# Designing a minibinder for phosphohistidine phosphatase SixA from Moritella

Target sequence: MKIYIMRHGQAGLYASSDAERELTGTGRQQSADMASWLSAIEPTLDCVLHSPYVRAAQTWQVIGNFFTVNKVQVCEDITPDGDAEFIADYIRALVAEYNYETILLVSHLPVVSYLTAALTNGKHMPAFATSAIACLELNENDCQLKWLETSQSIS

Starting binder sequence: MKKKFKSFDEAYEYFKRELRRQMVEEFVELLREGSPNAIEKIKKVHAKYKKIIKKLAEEYIAEQLLNQ

The predicted pose of the binder on its target:
């Protein structure tokens, strides 16, 4: 099965709080470009988890219509302060119980990098540009980083 | 064959991987219950396993040092 880990699009610096920072026009375009590209190779998402932070929710709103989506949940545990080790094990349980073929997470630095490391047993901890997507392949006991792409690398 | 670890961190990672299946099975049981507070229960199980893994790694390293 495939796990897609996405960092939210570029966001503005000023808001009433960090959680309320909104996507820029560039951030919306980056996210749409990534979704247009990804949906051509992965048209169906069985489960989507996104952070409740405005910029992550807006990233999902921009990209959601590119896919056939079976379930969307707001996940409090993938905010910037999320516990990546917990989330990695929680994803394994979701896959085991519900037999998901595809999961997308929309989250933040540093959680996206730490989650990639937690799933790959410390083998990969890449940096994520805004709107970057990592593709991981999970087979029962093993999880491999297949690729990491950005709006610049897919163009 | 008897595993030797170079550090506590190496032993910890070994036991974390060894117990992952058992921990995930407990998470799955809680998901199947469908309780409104399932996630909080799963977090408690995760915390419990972190303590078990730490204890196993500590005990293994202590035994390893005694068997020179």
């Amino acid at each position: 099965m495939k796990i897609y880990i996405m960092r939210h699009g570029q966001a503005g610096l000023y808001a009433s709080s960090d959680a309320e920072r909104e996507l820029t026009g560039t951030g919306r375009q980056q996210s749409a470009d990534m979704a247009s590209w990804l949906s051509a190779i992965e048209p169906t998402l069985d489960c989507v988890l996104h952070s409740p932070y405005v910029r992550a929710a807006q990233t999902w709103q921009v990209i959601g219509n590119f896919f056939t989506v079976n379930k969307v949940q707001v996940c409090e545990d993938i905010t910037p302060d999320g516990d990546a080790e917990f989330i990695a094990d929680y994803i394994r349980a979701l896959v085991a119980e519900y037999n998901y073929e595809t999961i997308l997470l929309v989250s933040h630095l540093p959680v996206v990098s730490y989650l990639t490391a937690a799933l790959t047993n410390g083998k990969h901890m890449p940096a994520f540009a805004t709107s970057a997507i990592a593709c991981l392949e999970l087979n029962e006991n093993d999880c491999q980083l297949k690729w990491l792409e950005t709006s610049q690398s897919i163009s | 064959m008897k595993k030797k670890f170079k550090s506590f961190d190496e032993a910890y990672e070994y036991f974390k991987r060894e117990l992952r299946r058992q921990m995930v099975e407990e998470f799955v049981e809680l998901l199947r219950e469908g309780s409104p507070n399932a996630i909080e229960k799963i977090k408690k199980v995760h915390a419990k396993y972190k303590k078990i893994i730490k204890k196993l790694a500590e005990e293994y390293i202590a035994e390893q040092l005694l068997n020179q």

Every structure and binding effect here is a computer prediction, plausible perhaps, but not measured.

## The binder's loop and the nearby end of helix 1

In the model, does P36E tighten or loosen the complex with the target? Neither: predicted binding stays about the same. Position 36 lies in a binder loop, where neither proline nor glutamate makes a lasting contact with the target, so the new negative charge has no evident partner. Each candidate is compared with the best design so far, called the reference, and for now that remains the starting design.

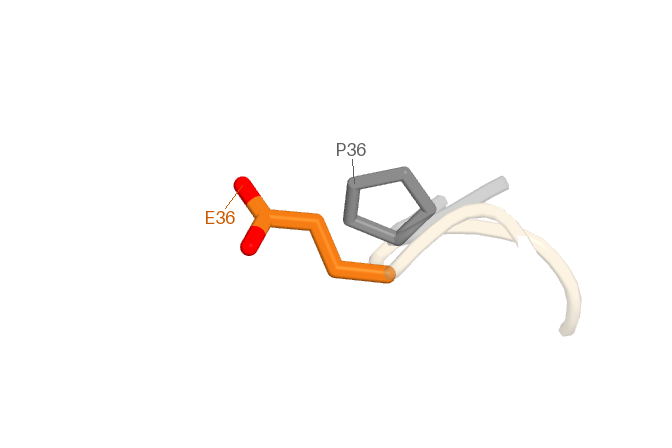
The P36E swap, with the old side chain in gray and the new one in orange; target residues, blue in these close-ups, are too distant to be drawn here. Only one of the repeated predictions is pictured each time, with dashes for its possible hydrogen bonds; a bond that most other predictions lack is treated as absent in the text.

Is the R32N candidate worth pursuing for binding? No, it is predicted to bind worse. R32, on the binder's helix 1, lies against the target's E97 and forms a salt bridge with it. Asparagine still touches E97, but it is shorter and neutral, and the bridge disappears. The charge pairing probably matters more than contact alone, and R32 stays.

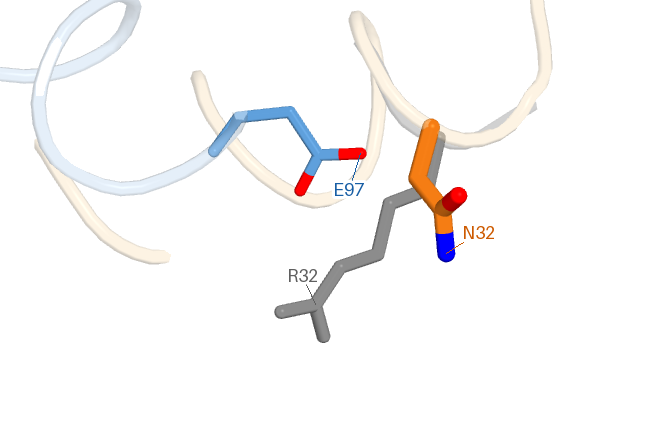
The R32N swap beside the target's E97.

## Along helix 1

How does R17L alter the interaction between binder and target? It enhances the predicted interaction. Arginine at this helix 1 position only grazes the target's N121, and leucine does the same, so the contacts do not explain the gain. Removing a positive charge from an arginine-rich stretch of the binder might help, but that is conjecture. R17L is carried into the new reference.

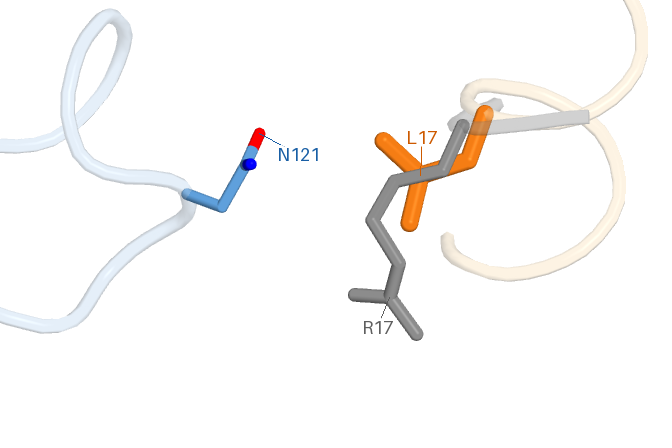
The R17L swap near the target's N121.

Does M23K improve binding to the target? Yes, according to the prediction. M23 on helix 1 rests against the target's D89 but has no charge to offer it. Lysine, similarly long and flexible, keeps that contact and adds a salt bridge.

Other contacts appear too: the binder's K16 settles against the target's E85, V24 reaches the target's D89, and H46 forms a hydrogen bond with the target's D83. The new charge pair plausibly helps seat the binder along this acidic surface. The reference now carries both R17L and M23K.

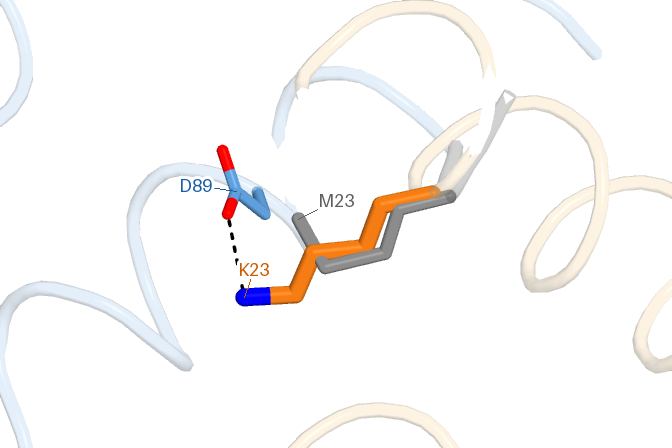
The M23K swap beside the target's D89.

What is the expected effect of K16T on binding? Essentially none. K16 on helix 1 touches the target's E85 and forms a salt bridge with it, whereas the short, neutral threonine has no persistent target contact. This bridge therefore seems dispensable, perhaps because water competes well for both charges. The reference keeps K16.

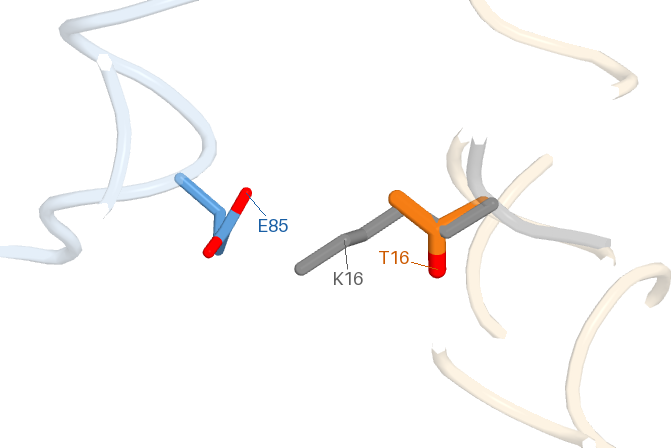
The K16T swap with the target's E85.

Does V24A leave the target bound more firmly than the reference does? No, far less firmly in the model. V24 on helix 1 fits against D89, R92 and A93 of the target. Alanine, with only a methyl group, holds none of these contacts, and the binder's R20 also stops resting against the target's R92.

The likely cause is a gap in the middle of the interface, where valine's branched side chain fills the space between the helices. Alanine is generally good for helices, but that does not compensate here, and V24 is retained.

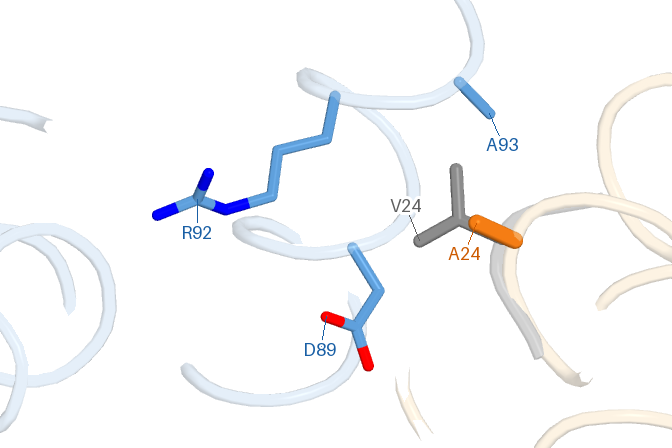
The V24A swap facing the target's D89, R92 and A93.

Does E25K tighten or loosen the modelled complex? Neither to any clear degree. Although position 25 follows V24 on helix 1, neither glutamate nor lysine engages the target from there. The binder's V28 loses its contact with the target's E97, at no apparent cost. Reversing a charge seems to achieve little without a partner in reach, and the swap is not kept.

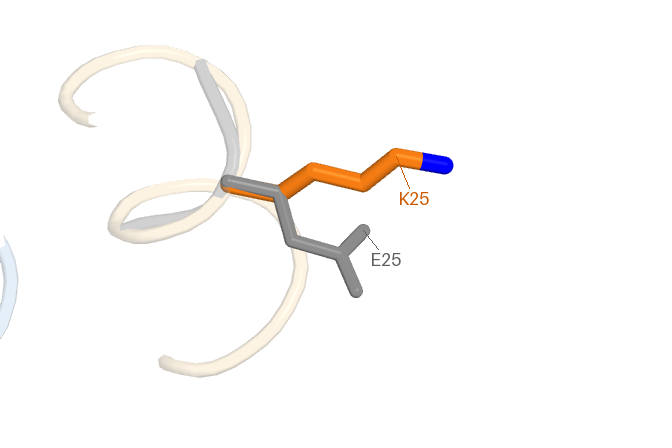
The E25K swap, with no target residue near enough to be drawn.

Is the R21A candidate worth pursuing? Not for binding, which is predicted to be about unchanged. R21 on helix 1 just brushes N141 in a target loop, and alanine gives up that contact. So faint a touch presumably contributes little. The reference stays as it is.

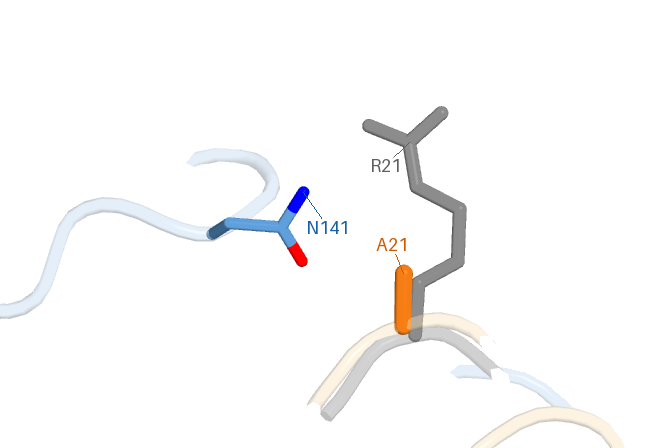
The R21A swap near the target's N141.

How does R20N alter the interaction with the target? It diminishes the predicted interaction. In the reference, R20 on helix 1 forms a salt bridge with the target's D89, makes a hydrogen bond to its N121, and lies along its R92 despite their like charges. Asparagine offers only a hydrogen bond to D89.

Relieving the repulsion from R92 apparently does not make up for losing arginine's reach and its charge pairing with D89. R20 is kept.

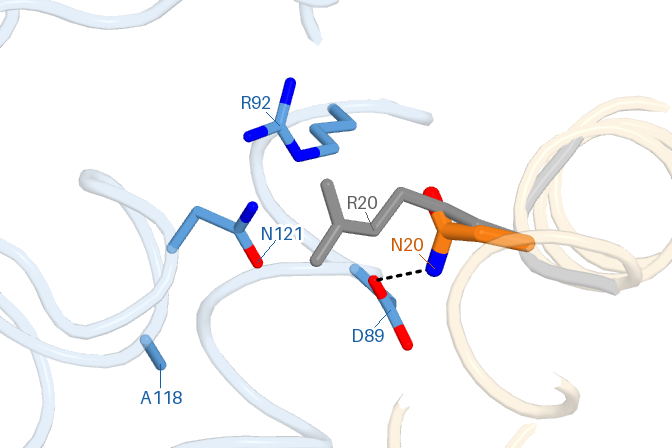
The R20N swap among the target's D89, R92, A118 and N121.

Does F27L improve binding to the target? No, it makes predicted binding worse. From helix 1, the ring of F27 spreads across the target's F86, D89, Y90 and A93. Leucine still reaches D89 and A93 but loses the aromatic F86 and Y90, while the binder's V24 slips away from the target's D89.

Both side chains are hydrophobic, so the difference probably lies in size and shape, with a broad ring suiting this aromatic patch better. F27 remains.

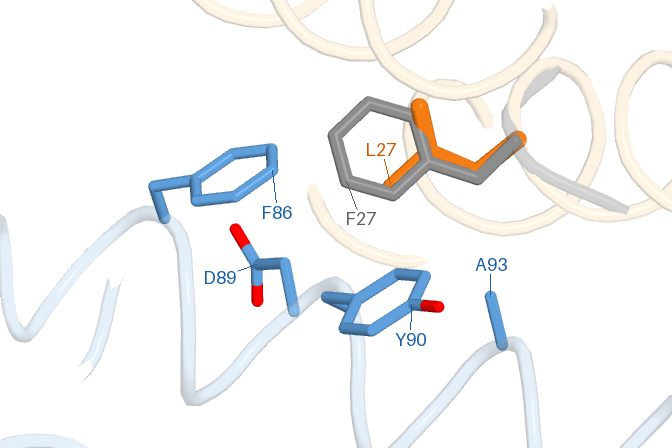
The F27L swap against the target's F86, D89, Y90 and A93.

## Helix 2 and its neighbours on helix 1

What effect is H46Y expected to have on binding? Little or none. H46 on the binder's helix 2 makes a hydrogen bond to the target's D83 and nestles against D83, E85 and F86. Tyrosine preserves all of this and adds a hydrogen bond to the backbone of F86.

However, the binder's I39 and I42 both lose touch with the target's Y90. The larger ring may shift helix 2, so that the gain and the losses cancel. The reference keeps histidine.

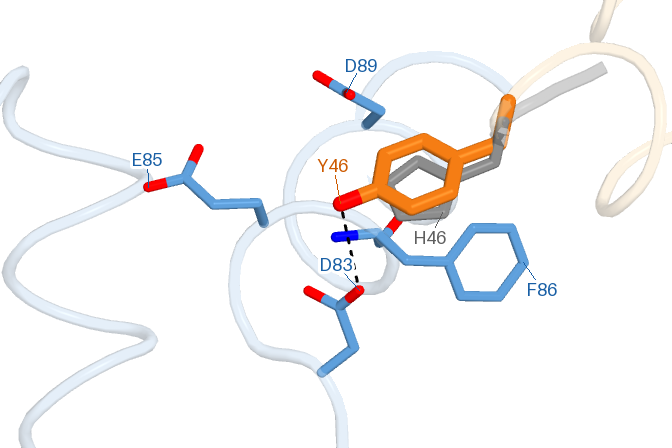
The H46Y swap with the target's D83, E85, F86 and D89.

Is the target held more firmly with V24I than with the reference? No, about as firmly in the model. Isoleucine meets the same target residues as valine: D89, R92 and A93. Together with the alanine result, this suggests that the helix 1 site needs at least valine's bulk, and tolerates an extra carbon without rewarding it. Valine stays.

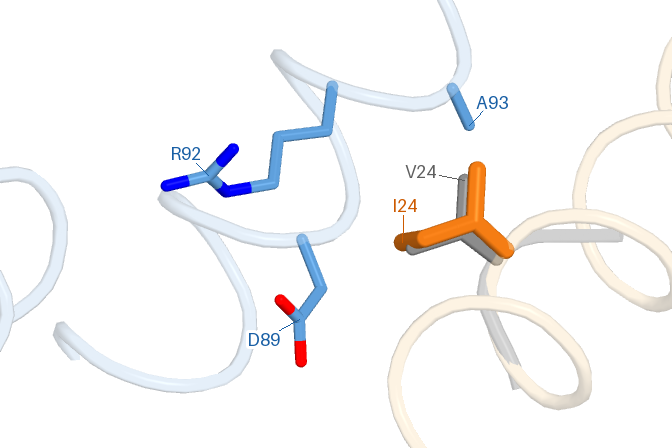
The V24I swap facing the target's D89, R92 and A93.

In the model, does K23N tighten or loosen the complex? It loosens it. Lysine's close contact and salt bridge with the target's D89 give way to a hydrogen bond from asparagine, and on helix 2 the binder's I42 loses the target's Y90.

Neither nonpolar methionine nor polar asparagine matches lysine at this helix 1 position. The site therefore seems to favor a long, positively charged side chain, and K23 is retained.

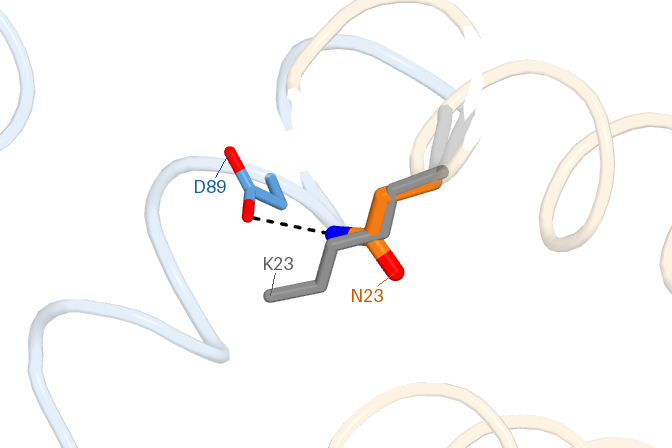
The K23N swap beside the target's D89.

Is the I39V candidate worth pursuing for binding? Not on this prediction, which shows no real change. I39 on helix 2 leans against the target's Y90, and the shorter valine only skims it. The same contact is lost with H46Y without a net penalty, which also fits a minor role. The reference keeps I39.

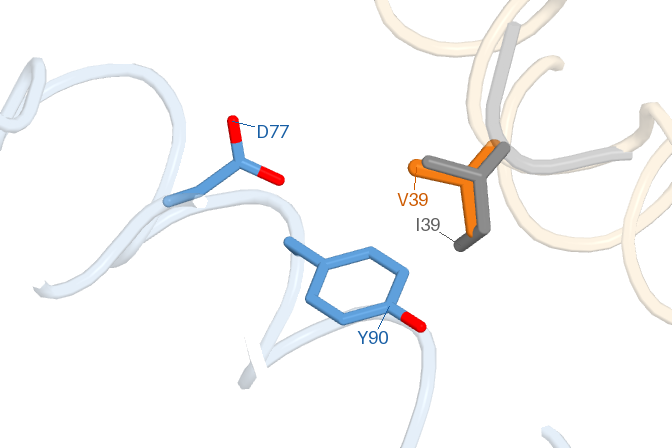
The I39V swap with the target's D77 and Y90.

How does L17Q alter the interaction between binder and target? It leaves the predicted strength about the same. Glutamine makes fuller contact with the target's N121 than leucine does from this helix 1 position, with no evident benefit. Because a polar side chain serves as well as a nonpolar one, the earlier gain may come from removing arginine more than from adding leucine. L17 stays in the reference.

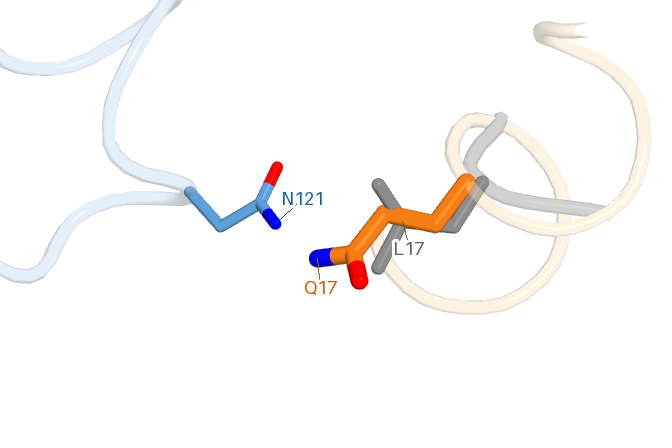
The L17Q swap near the target's N121.

Does I39M improve binding to the target? No, it is predicted to be roughly neutral. Methionine keeps isoleucine's contact with the target's Y90 and extends to F86 as well. Valine, isoleucine and methionine all fare alike, so this helix 2 position appears to accept a range of hydrophobic shapes. The swap is not adopted.

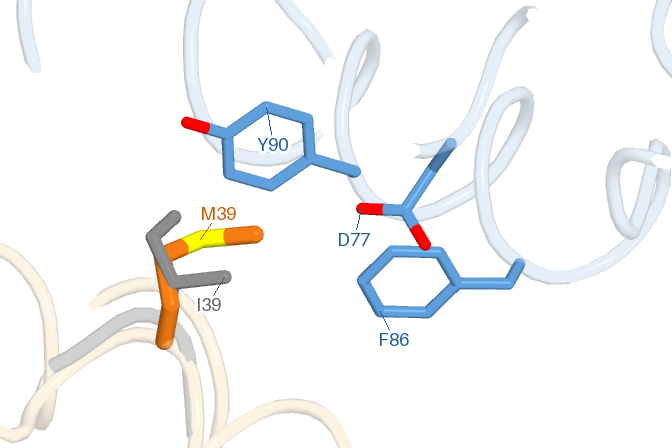
The I39M swap with the target's D77, F86 and Y90.

## The whole interface

The best design carries R17L and M23K. It is predicted to bind far better than the starting design, and its interface is modelled with confidence.

Final binder sequence: MKKKFKSFDEAYEYFKLELRRQKVEEFVELLREGSPNAIEKIKKVHAKYKKIIKKLAEEYIAEQLLNQ

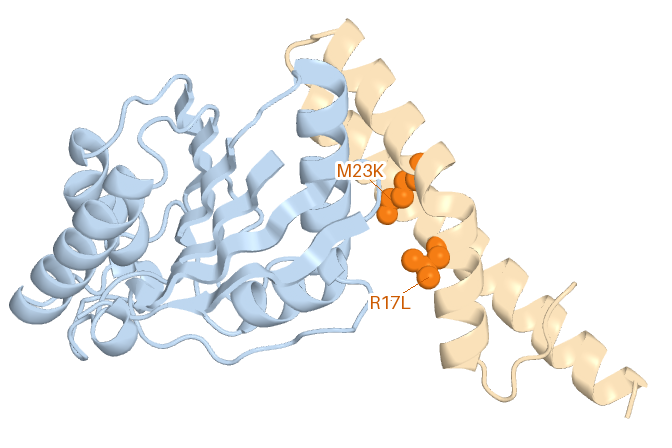
The final complex, with the target in pale blue, the binder in pale orange, and the side chains changed by R17L and M23K as orange spheres.

The predictions favor a binder that fits closely against the target's helical surface from F86 to E97. Binder position 24 needs a branched hydrophobic side chain, valine or isoleucine, against the target's D89, R92 and A93. Position 27 does better with phenylalanine than leucine, probably because the ring reaches the target's F86 and Y90.

Around this core, the model favors long, positive side chains facing particular target acids: R20 and K23 at D89, and R32 at E97. At binder position 17 it prefers a neutral residue, leucine or glutamine, to arginine.

Binder positions 16, 21, 25, 36, 39 and 46 tolerate the swaps tried. V28, L31, I42 and K43 also contact the target, but their importance is untested.

The changes the predictions warn against are shrinking the side chain at 24 or 27 and putting short, neutral asparagine in place of the charges at 20, 23 or 32. Extra contact at 17, 39 or 46 brings no predicted gain in itself.